# Side-chain requirements of a nanobody against the Mth938 domain-containing protein

This site on the Mth938 domain-containing protein poses a mixed chemical problem. Built mostly from loops, it presents aromatic rings, a charged lysine and backbone amides, so a binder must cover nonpolar surface while compensating the polar groups it takes out of water. All structures and effects described here come from computational prediction rather than measurement.

Target: MASPTIASLSWGQMKVQGSTLTYKDCKVWPGGSRAWDWRETGTEHSPGVQPADVKEVAEKGVQTLVIGRGMSEALKVPPSTVEYLQKQGINVRVLQTEQAVKEYNALVAQGVRVGGVFHSTC

Starting nanobody: QVQLVESGGGLVQAGGSLRLSCAASGSININDDTGWYRQAPGKQRELVAAIDDGDFTYYADSVKGRFTISRDNAKNTVYLQMNSLKPGDTAVYYCNLLENSGSGTDDYWGQGTQVTVSS

In silico complex, binder last:
Amino acid sequence: MASPTIASLSWGQMKVQGSTLTYKDCKVWPGGSRAWDWRETGTEHSPGVQPADVKEVAEKGVQTLVIGRGMSEALKVPPSTVEYLQKQGINVRVLQTEQAVKEYNALVAQGVRVGGVFHSTC
Amino acid sequence: QVQLVESGGGLVQAGGSLRLSCAASGSININDDTGWYRQAPGKQRELVAAIDDGDFTYYADSVKGRFTISRDNAKNTVYLQMNSLKPGDTAVYYCNLLENSGSGTDDYWGQGTQVTVSS
């Protein structure tokens, strides 16, 4: 399954190829996407993204996982989460969300099995 | 049923101040991402200020230093304090709230409140 393209990004609004939904926070992987609901894991901007937030995407067999940490970069990504992914041989990219979407879509265009979690407000 | 009710708009002279309020009611509360947008005649609606669920704020460059967004969770209300108003701030101001659902993100809009800044 190919990774879906992120079709658009604006403040609090993301659209993903193959989905009729609009996401404020989203998870994407080869063949799918869904809402990233921080209540499932108890995530807050600090201490930030937890291993549990990225586990579902990591388990889809991605080569690279892109983390969009917010339009203002307010969402922290602690080293423990990066290490969790690296232990599985996954290349990790942590970026401001506009840059994260650009890099993610570039990887999609290259045929990389890329996944991501993206936060589209602060 | 969710309702967002804006208030505090009006006519003010340049250099003056106004405070807009956005009160949320129903099954939703203002703890989620909330923002103020504005739309002047013939222009696209633009994000002016936002406050997220972690109390981080955003301001458009055109209002930085003059506008302040804040939230009072006890009153389920978000405020926009607008100081040093300019004629270019004249617009209808809309409150927007974003809420994650189980299937995606829903957005809610108030009715809008007119702000007119006379020169």

Numbering is sequential rather than by an antibody scheme, and residues belong to the binder unless labelled as the target's. Initially, L47, A50 and Y58 surround target W11, D33 forms a salt bridge with target K24, and T105 pairs with the backbone of target T22. Each variant is made from and compared with the reference, the best design so far.

## 1. Positions 53, 98, 105 and 107

The replacements are D to Y at position 53, L to I at 98, T to D at 105 and D to E at 107. In CDR3, L98 contacts target G12 and K24, while T105 lies along target T22 to K24. Both aspartates are peripheral.

The prediction is far worse binding, and the starting design stays. No reliable pose emerges, so contacts cannot explain the loss.

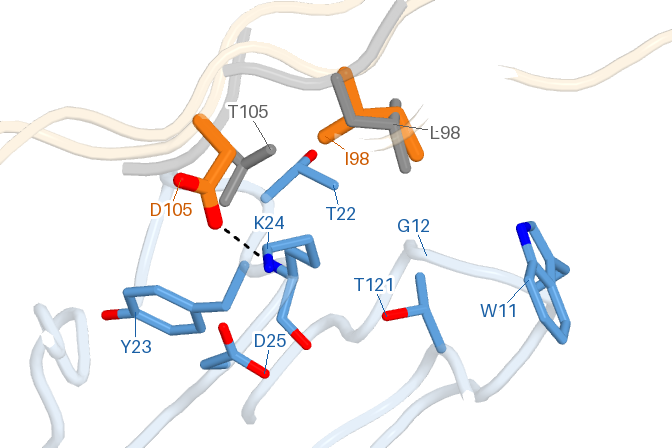
T to D at position 105 and L to I at 98 near target G12, T22 and K24, with old side chains gray, new ones orange and target residues blue. These views use one predicted model apiece and draw its polar contacts as dashes; only those that persist from model to model count as bonds in the text.

## 2. Position 104

G to D at position 104 adds a side chain where CDR3 only grazes target L21, T22, Y23 and A35. With aspartate installed, the nanobody is predicted to be a superior binder and becomes the reference.

D104 rests against target L21 and hydrogen-bonds to the backbone of target T22, perhaps steadying the loop. Elsewhere, D53 gains a salt bridge to target K24, T57 a backbone hydrogen bond to target S72, and L98 contact with target W11, although D33 and D52 lose hydrogen bonds.

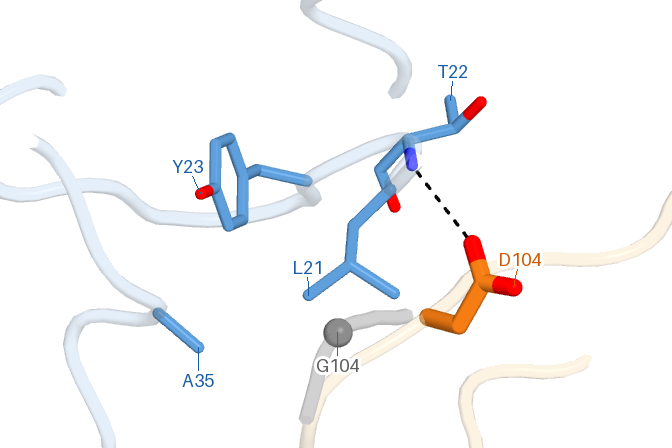
G to D at position 104 beside target L21, T22, Y23 and A35.

## 3. Positions 51, 98 and 107

This variant combines I to F at position 51, L to F at 98 and D to E at 107. L98 lies against target W11, G12 and Q13, while I51 and D107 make only glancing contact.

Together, the replacements severely compromise predicted affinity and are discarded. The binding pose is uncertain, leaving the cause unresolved.

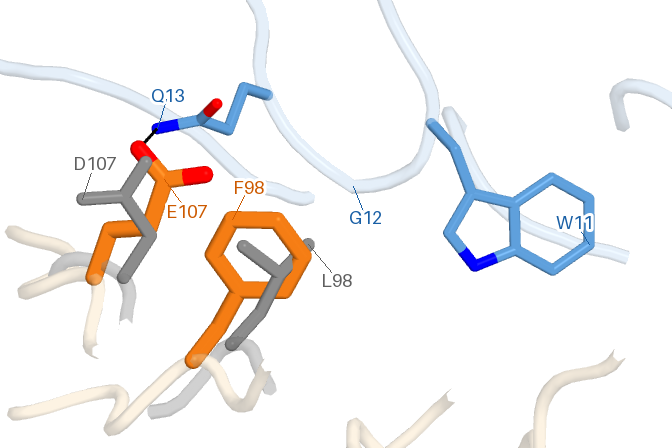
L to F at position 98 and D to E at 107 near target W11, G12 and Q13.

## 4. Position 56

F to Y at position 56 adds a hydroxyl to the CDR2 ring that meets target H45, A74 and C122. The variant is expected to associate about as readily as the reference, which is retained. Tyrosine keeps the same partners, suggesting that the hydroxyl contributes little.

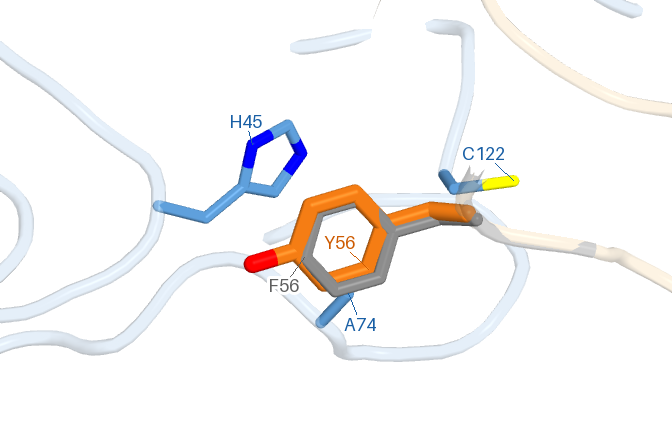
F to Y at position 56 beside target H45, A74 and C122.

## 5. Position 98

L to Q at position 98 puts an amide where leucine touches target W11, G12 and Q13. With glutamine in place, the modelled nanobody plausibly binds worse, so leucine stays.

Q98 still touches target W11 and G12 and hydrogen-bonds to the tryptophan's backbone, while D107 bonds to target Q13. These bonds probably fail to repay the cost of dehydrating an amide and losing leucine's fit.

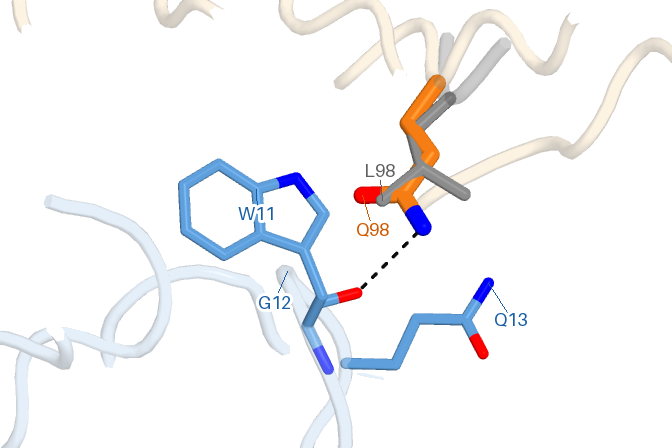
L to Q at position 98 beside target W11, G12 and Q13.

## 6. Position 105

T to H at position 105 alters a residue held against target T22 by hydrogen bonds, including one between backbones. The computed verdict is far worse binding, and the reference stands.

Histidine only skims target G12 and T22. The backbone pairing and the D53 salt bridge disappear, suggesting that the bulky ring displaces CDR3.

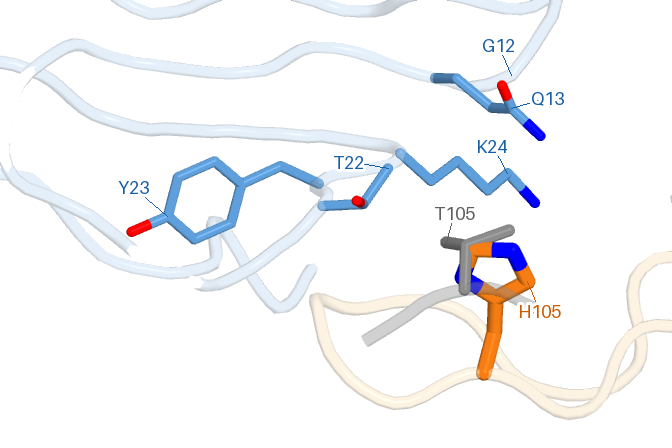
T to H at position 105 near target G12, T22 and K24.

## 7. Positions 105 and 107

T to V at position 105 removes a hydroxyl beside target T22, and D to E at 107 lengthens an acid that scarcely reaches target Q13. With both installed, the nanobody is predicted to prove superior, and both are carried forward.

V105 preserves the backbone pairing and contacts target T22 and K24, while E107 hydrogen-bonds to target Q13. Valine's threonine-like shape and glutamate's reach may both suit the site, but their contributions cannot be separated.

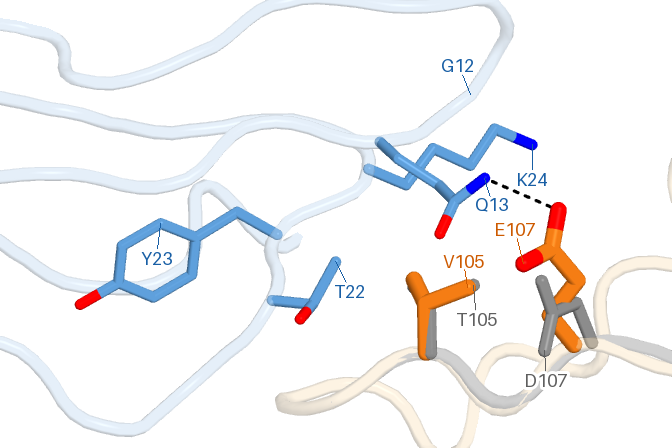
T to V at position 105 and D to E at 107 near target Q13, T22 and K24.

## 8. Positions 51, 56 and 104

Here I to Q at position 51 accompanies F to I at 56 and D to Y at 104. I51 brushes target W11, F56 meets target H45, A74 and C122, and D104 engages target L21 and T22.

Introduced together, they leave predicted affinity roughly conserved and are not kept. Q51 has no stable partner, I56 loses target A74, and Y104 keeps only target L21. A new backbone hydrogen bond from S101 to target R39 may offset the losses.

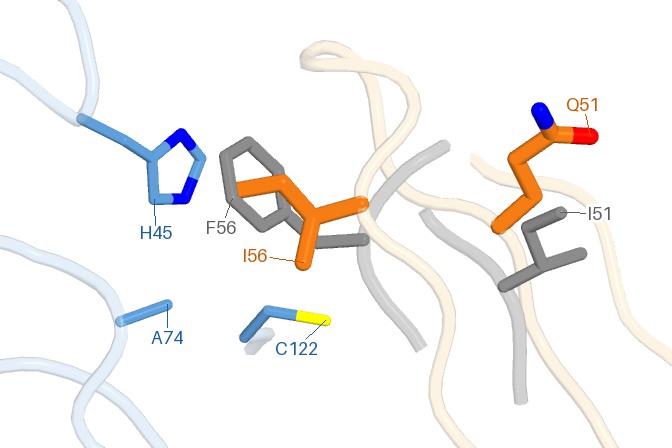
F to I at position 56 and I to Q at 51, with target H45, A74 and C122.

## 9. Positions 53, 98 and 103

The replacements are D to V at position 53, L to R at 98 and S to N at 103. D53 pairs with target K24, L98 adjoins target W11 to Q13, and S103 is peripheral.

The variant is modelled to associate far less readily than the reference and is dropped. R98 bonds to the backbone of target W11, but the D53 salt bridge and D104's contacts vanish. Removing an ion pair and crowding a charge into leucine's place could both contribute.

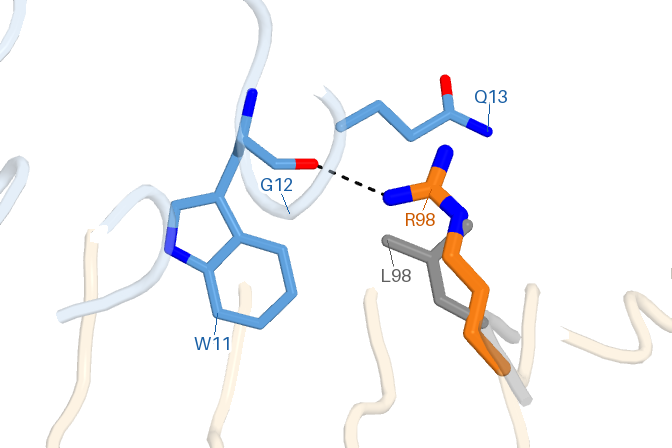
L to R at position 98 beside target W11, G12 and Q13.

## 10. Positions 98 and 103

L to N at position 98, against target W11 to Q13, is paired with S to N at 103, which grazes target L21 and its neighbours. In the prediction, this nanobody plausibly binds far worse, and neither replacement is retained.

N98 hydrogen-bonds to target Q13 and the backbone of target W11 but no longer nestles against that tryptophan, while N103 remains marginal. Lost nonpolar contact is a likely cause, though it is not isolated here.

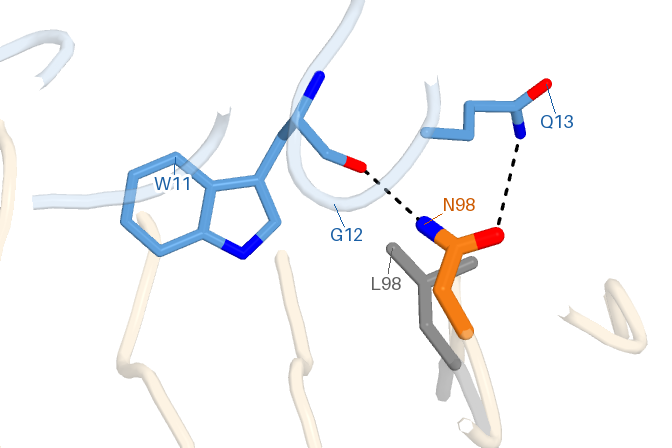
L to N at position 98 beside target W11, G12 and Q13.

## 11. Position 98

L to F at position 98, now alone, enlarges the side chain facing target W11, G12 and Q13. The call is far worse predicted binding, so leucine remains.

F98 touches target W11 and Q13 but loses target G12, and V105 loosens against target T22. Hydrophobicity is apparently insufficient without a matching shape.

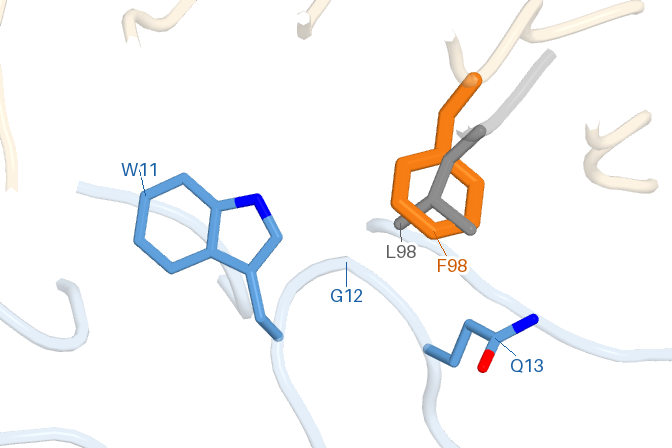
L to F at position 98 beside target W11, G12 and Q13.

## 12. Positions 50, 53, 102 and 103

This variant carries A to M at position 50, D to S at 53, G to F at 102 and S to Y at 103. A50 touches target W11 and D53 pairs with target K24, while G102 and S103 skirt target A35.

With these installed, the nanobody is expected to be markedly inferior and is set aside. M50 retains target W11, F102 reaches target R39, and Y103 stays peripheral. S53 cannot form the salt bridge, one possible cause alongside added bulk and lost glycine flexibility.

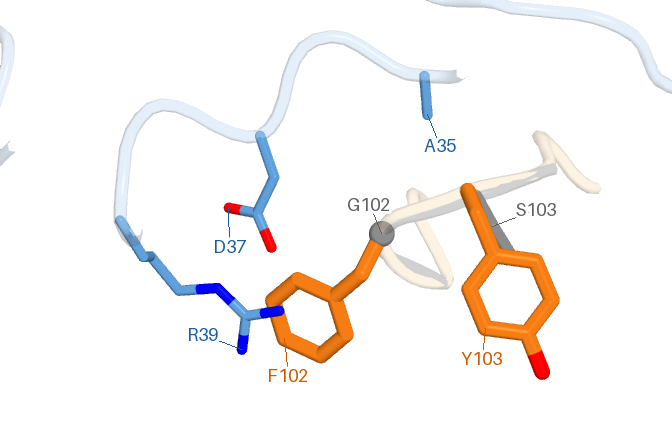
S to Y at position 103 and G to F at 102 near target A35, D37 and R39.

## 13. Position 105

V to H at position 105 replaces the valine lying against target T22 and K24. Introduced into the binder, it sharply compromises computed affinity, and valine is kept.

Histidine bonds to the backbone of target G12 but again abandons target T22, suggesting that the new bond cannot substitute for the backbone pairing.

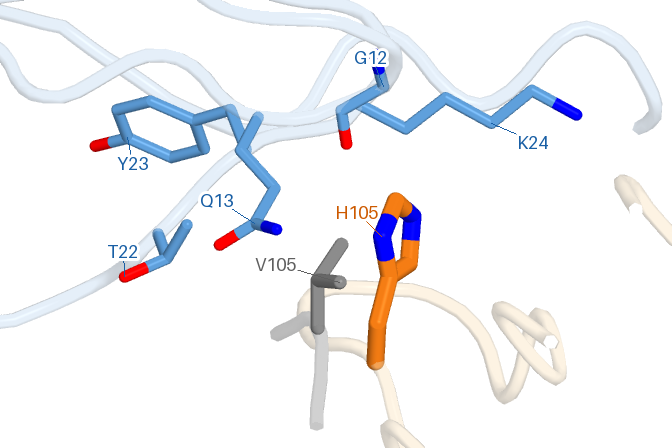
V to H at position 105 near target G12, T22 and K24.

## 14. Positions 58, 100 and 101

Y to L at position 58 joins N to L at 100 and S to T at 101. Y58 contacts target W11, N100 contacts target K24, and S101 brushes target R39.

The variant is predicted to associate more readily and becomes the reference. L58 spans target W11, M71 and S72, L100 stays against target K24, and T101 has no lasting contact. T57 loses its bond to target S72. Broader nonpolar contact may explain the gain, although no replacement is tested alone.

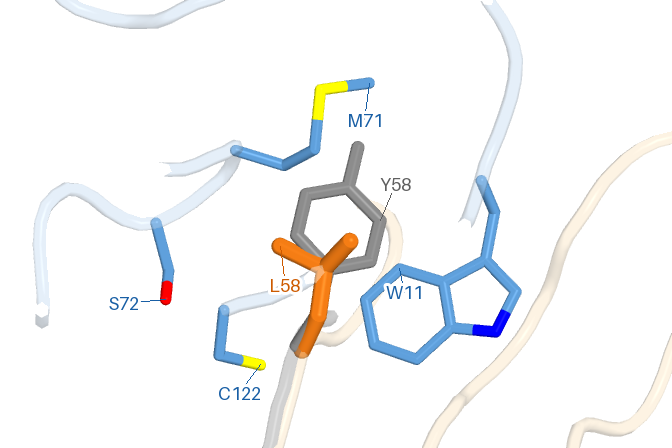
Y to L at position 58 beside target W11, M71 and S72.

## 15. Positions 32, 56, 103 and 104

The replacements are D to Y at position 32, F to Y at 56, S to E at 103 and D to N at 104. D32 in CDR1 lacks a stable partner, F56 meets target H45, A74 and C122, S103 is marginal, and D104 engages target L21 and T22.

With these in place, the modelled nanobody plausibly binds better, and all are adopted. Y32 remains unengaged, while Y56 and N104 preserve their predecessors' contacts. E103 now touches target L21 and A35 and hydrogen-bonds to the latter's backbone, making its added reach a possible but unproven cause.

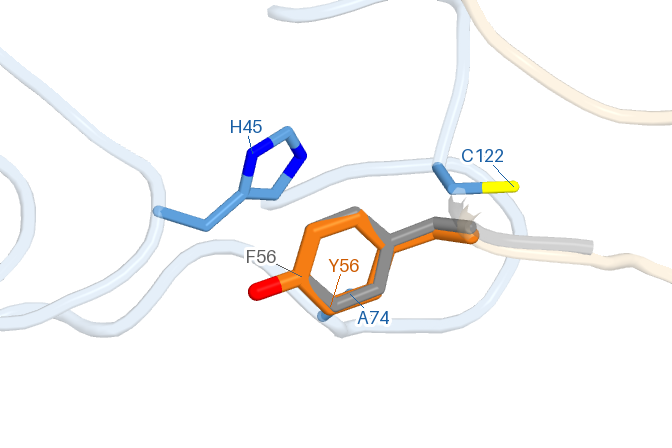
F to Y at position 56 beside target H45, A74 and C122.

## 16. Positions 33, 51 and 105

D to E at position 33 comes with I to W at 51 and V to T at 105. D33 contacts target K24 and T121, I51 grazes target W11, and V105 pairs with target T22.

The prediction is far worse binding, and the reference is unchanged. E33 keeps the salt bridge, T105 keeps the backbone pairing, and W51 stays marginal. E107 loses its bond to target Q13, but the contacts scarcely explain so large a decline.

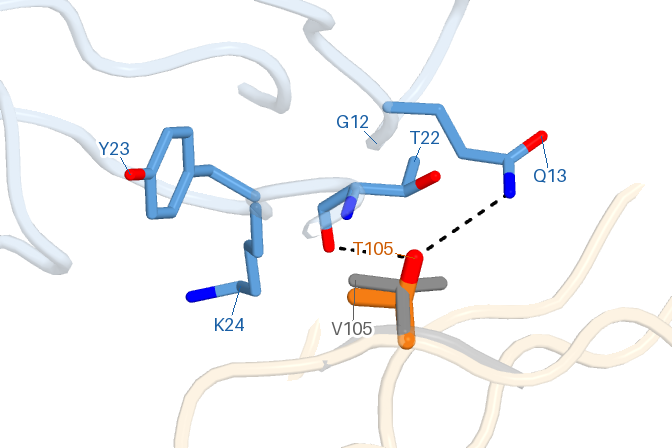
V to T at position 105 near target Q13, T22 and K24.

## What the predictions favor

The best design is variant 15, which accumulates changes from variants 2, 7 and 14. It has a confidently modelled interface and is predicted to bind far better than the starting nanobody.

Final sequence: QVQLVESGGGLVQAGGSLRLSCAASGSININYDTGWYRQAPGKQRELVAAIDDGDYTLYADSVKGRFTISRDNAKNTVYLQMNSLKPGDTAVYYCNLLELTGENVDEYWGQGTQVTVSS

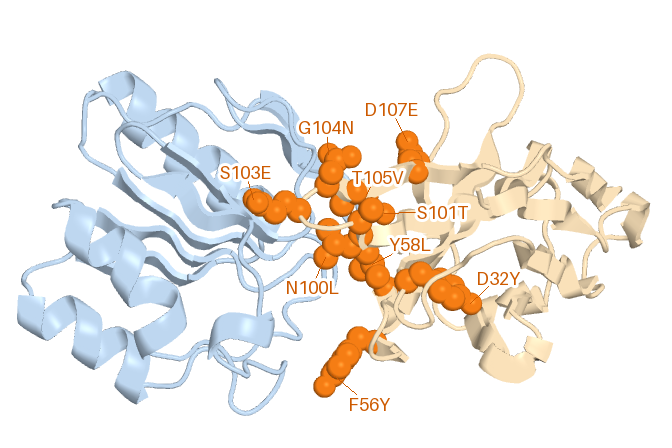
The final complex, with the target pale blue, the binder pale orange and side chains that differ from the start as orange spheres.

The predictions favor an aliphatic surround for target W11, supplied by L47, A50, L58 and L98. Position 105 suits a small branched residue that preserves backbone pairing with target T22, and acids at 33 and 53 complement target K24. Either phenylalanine or tyrosine serves at 56. At the rim, the preferred designs use polar side chains that reach hydrogen-bond partners: E103 to target A35, D104 or N104 to target T22, and E107 to target Q13.

The clearest things to avoid are glutamine or phenylalanine at 98 and histidine at 105. Other replacements of L98, and removal of D53, also accompany large predicted losses, though only in combination with further changes.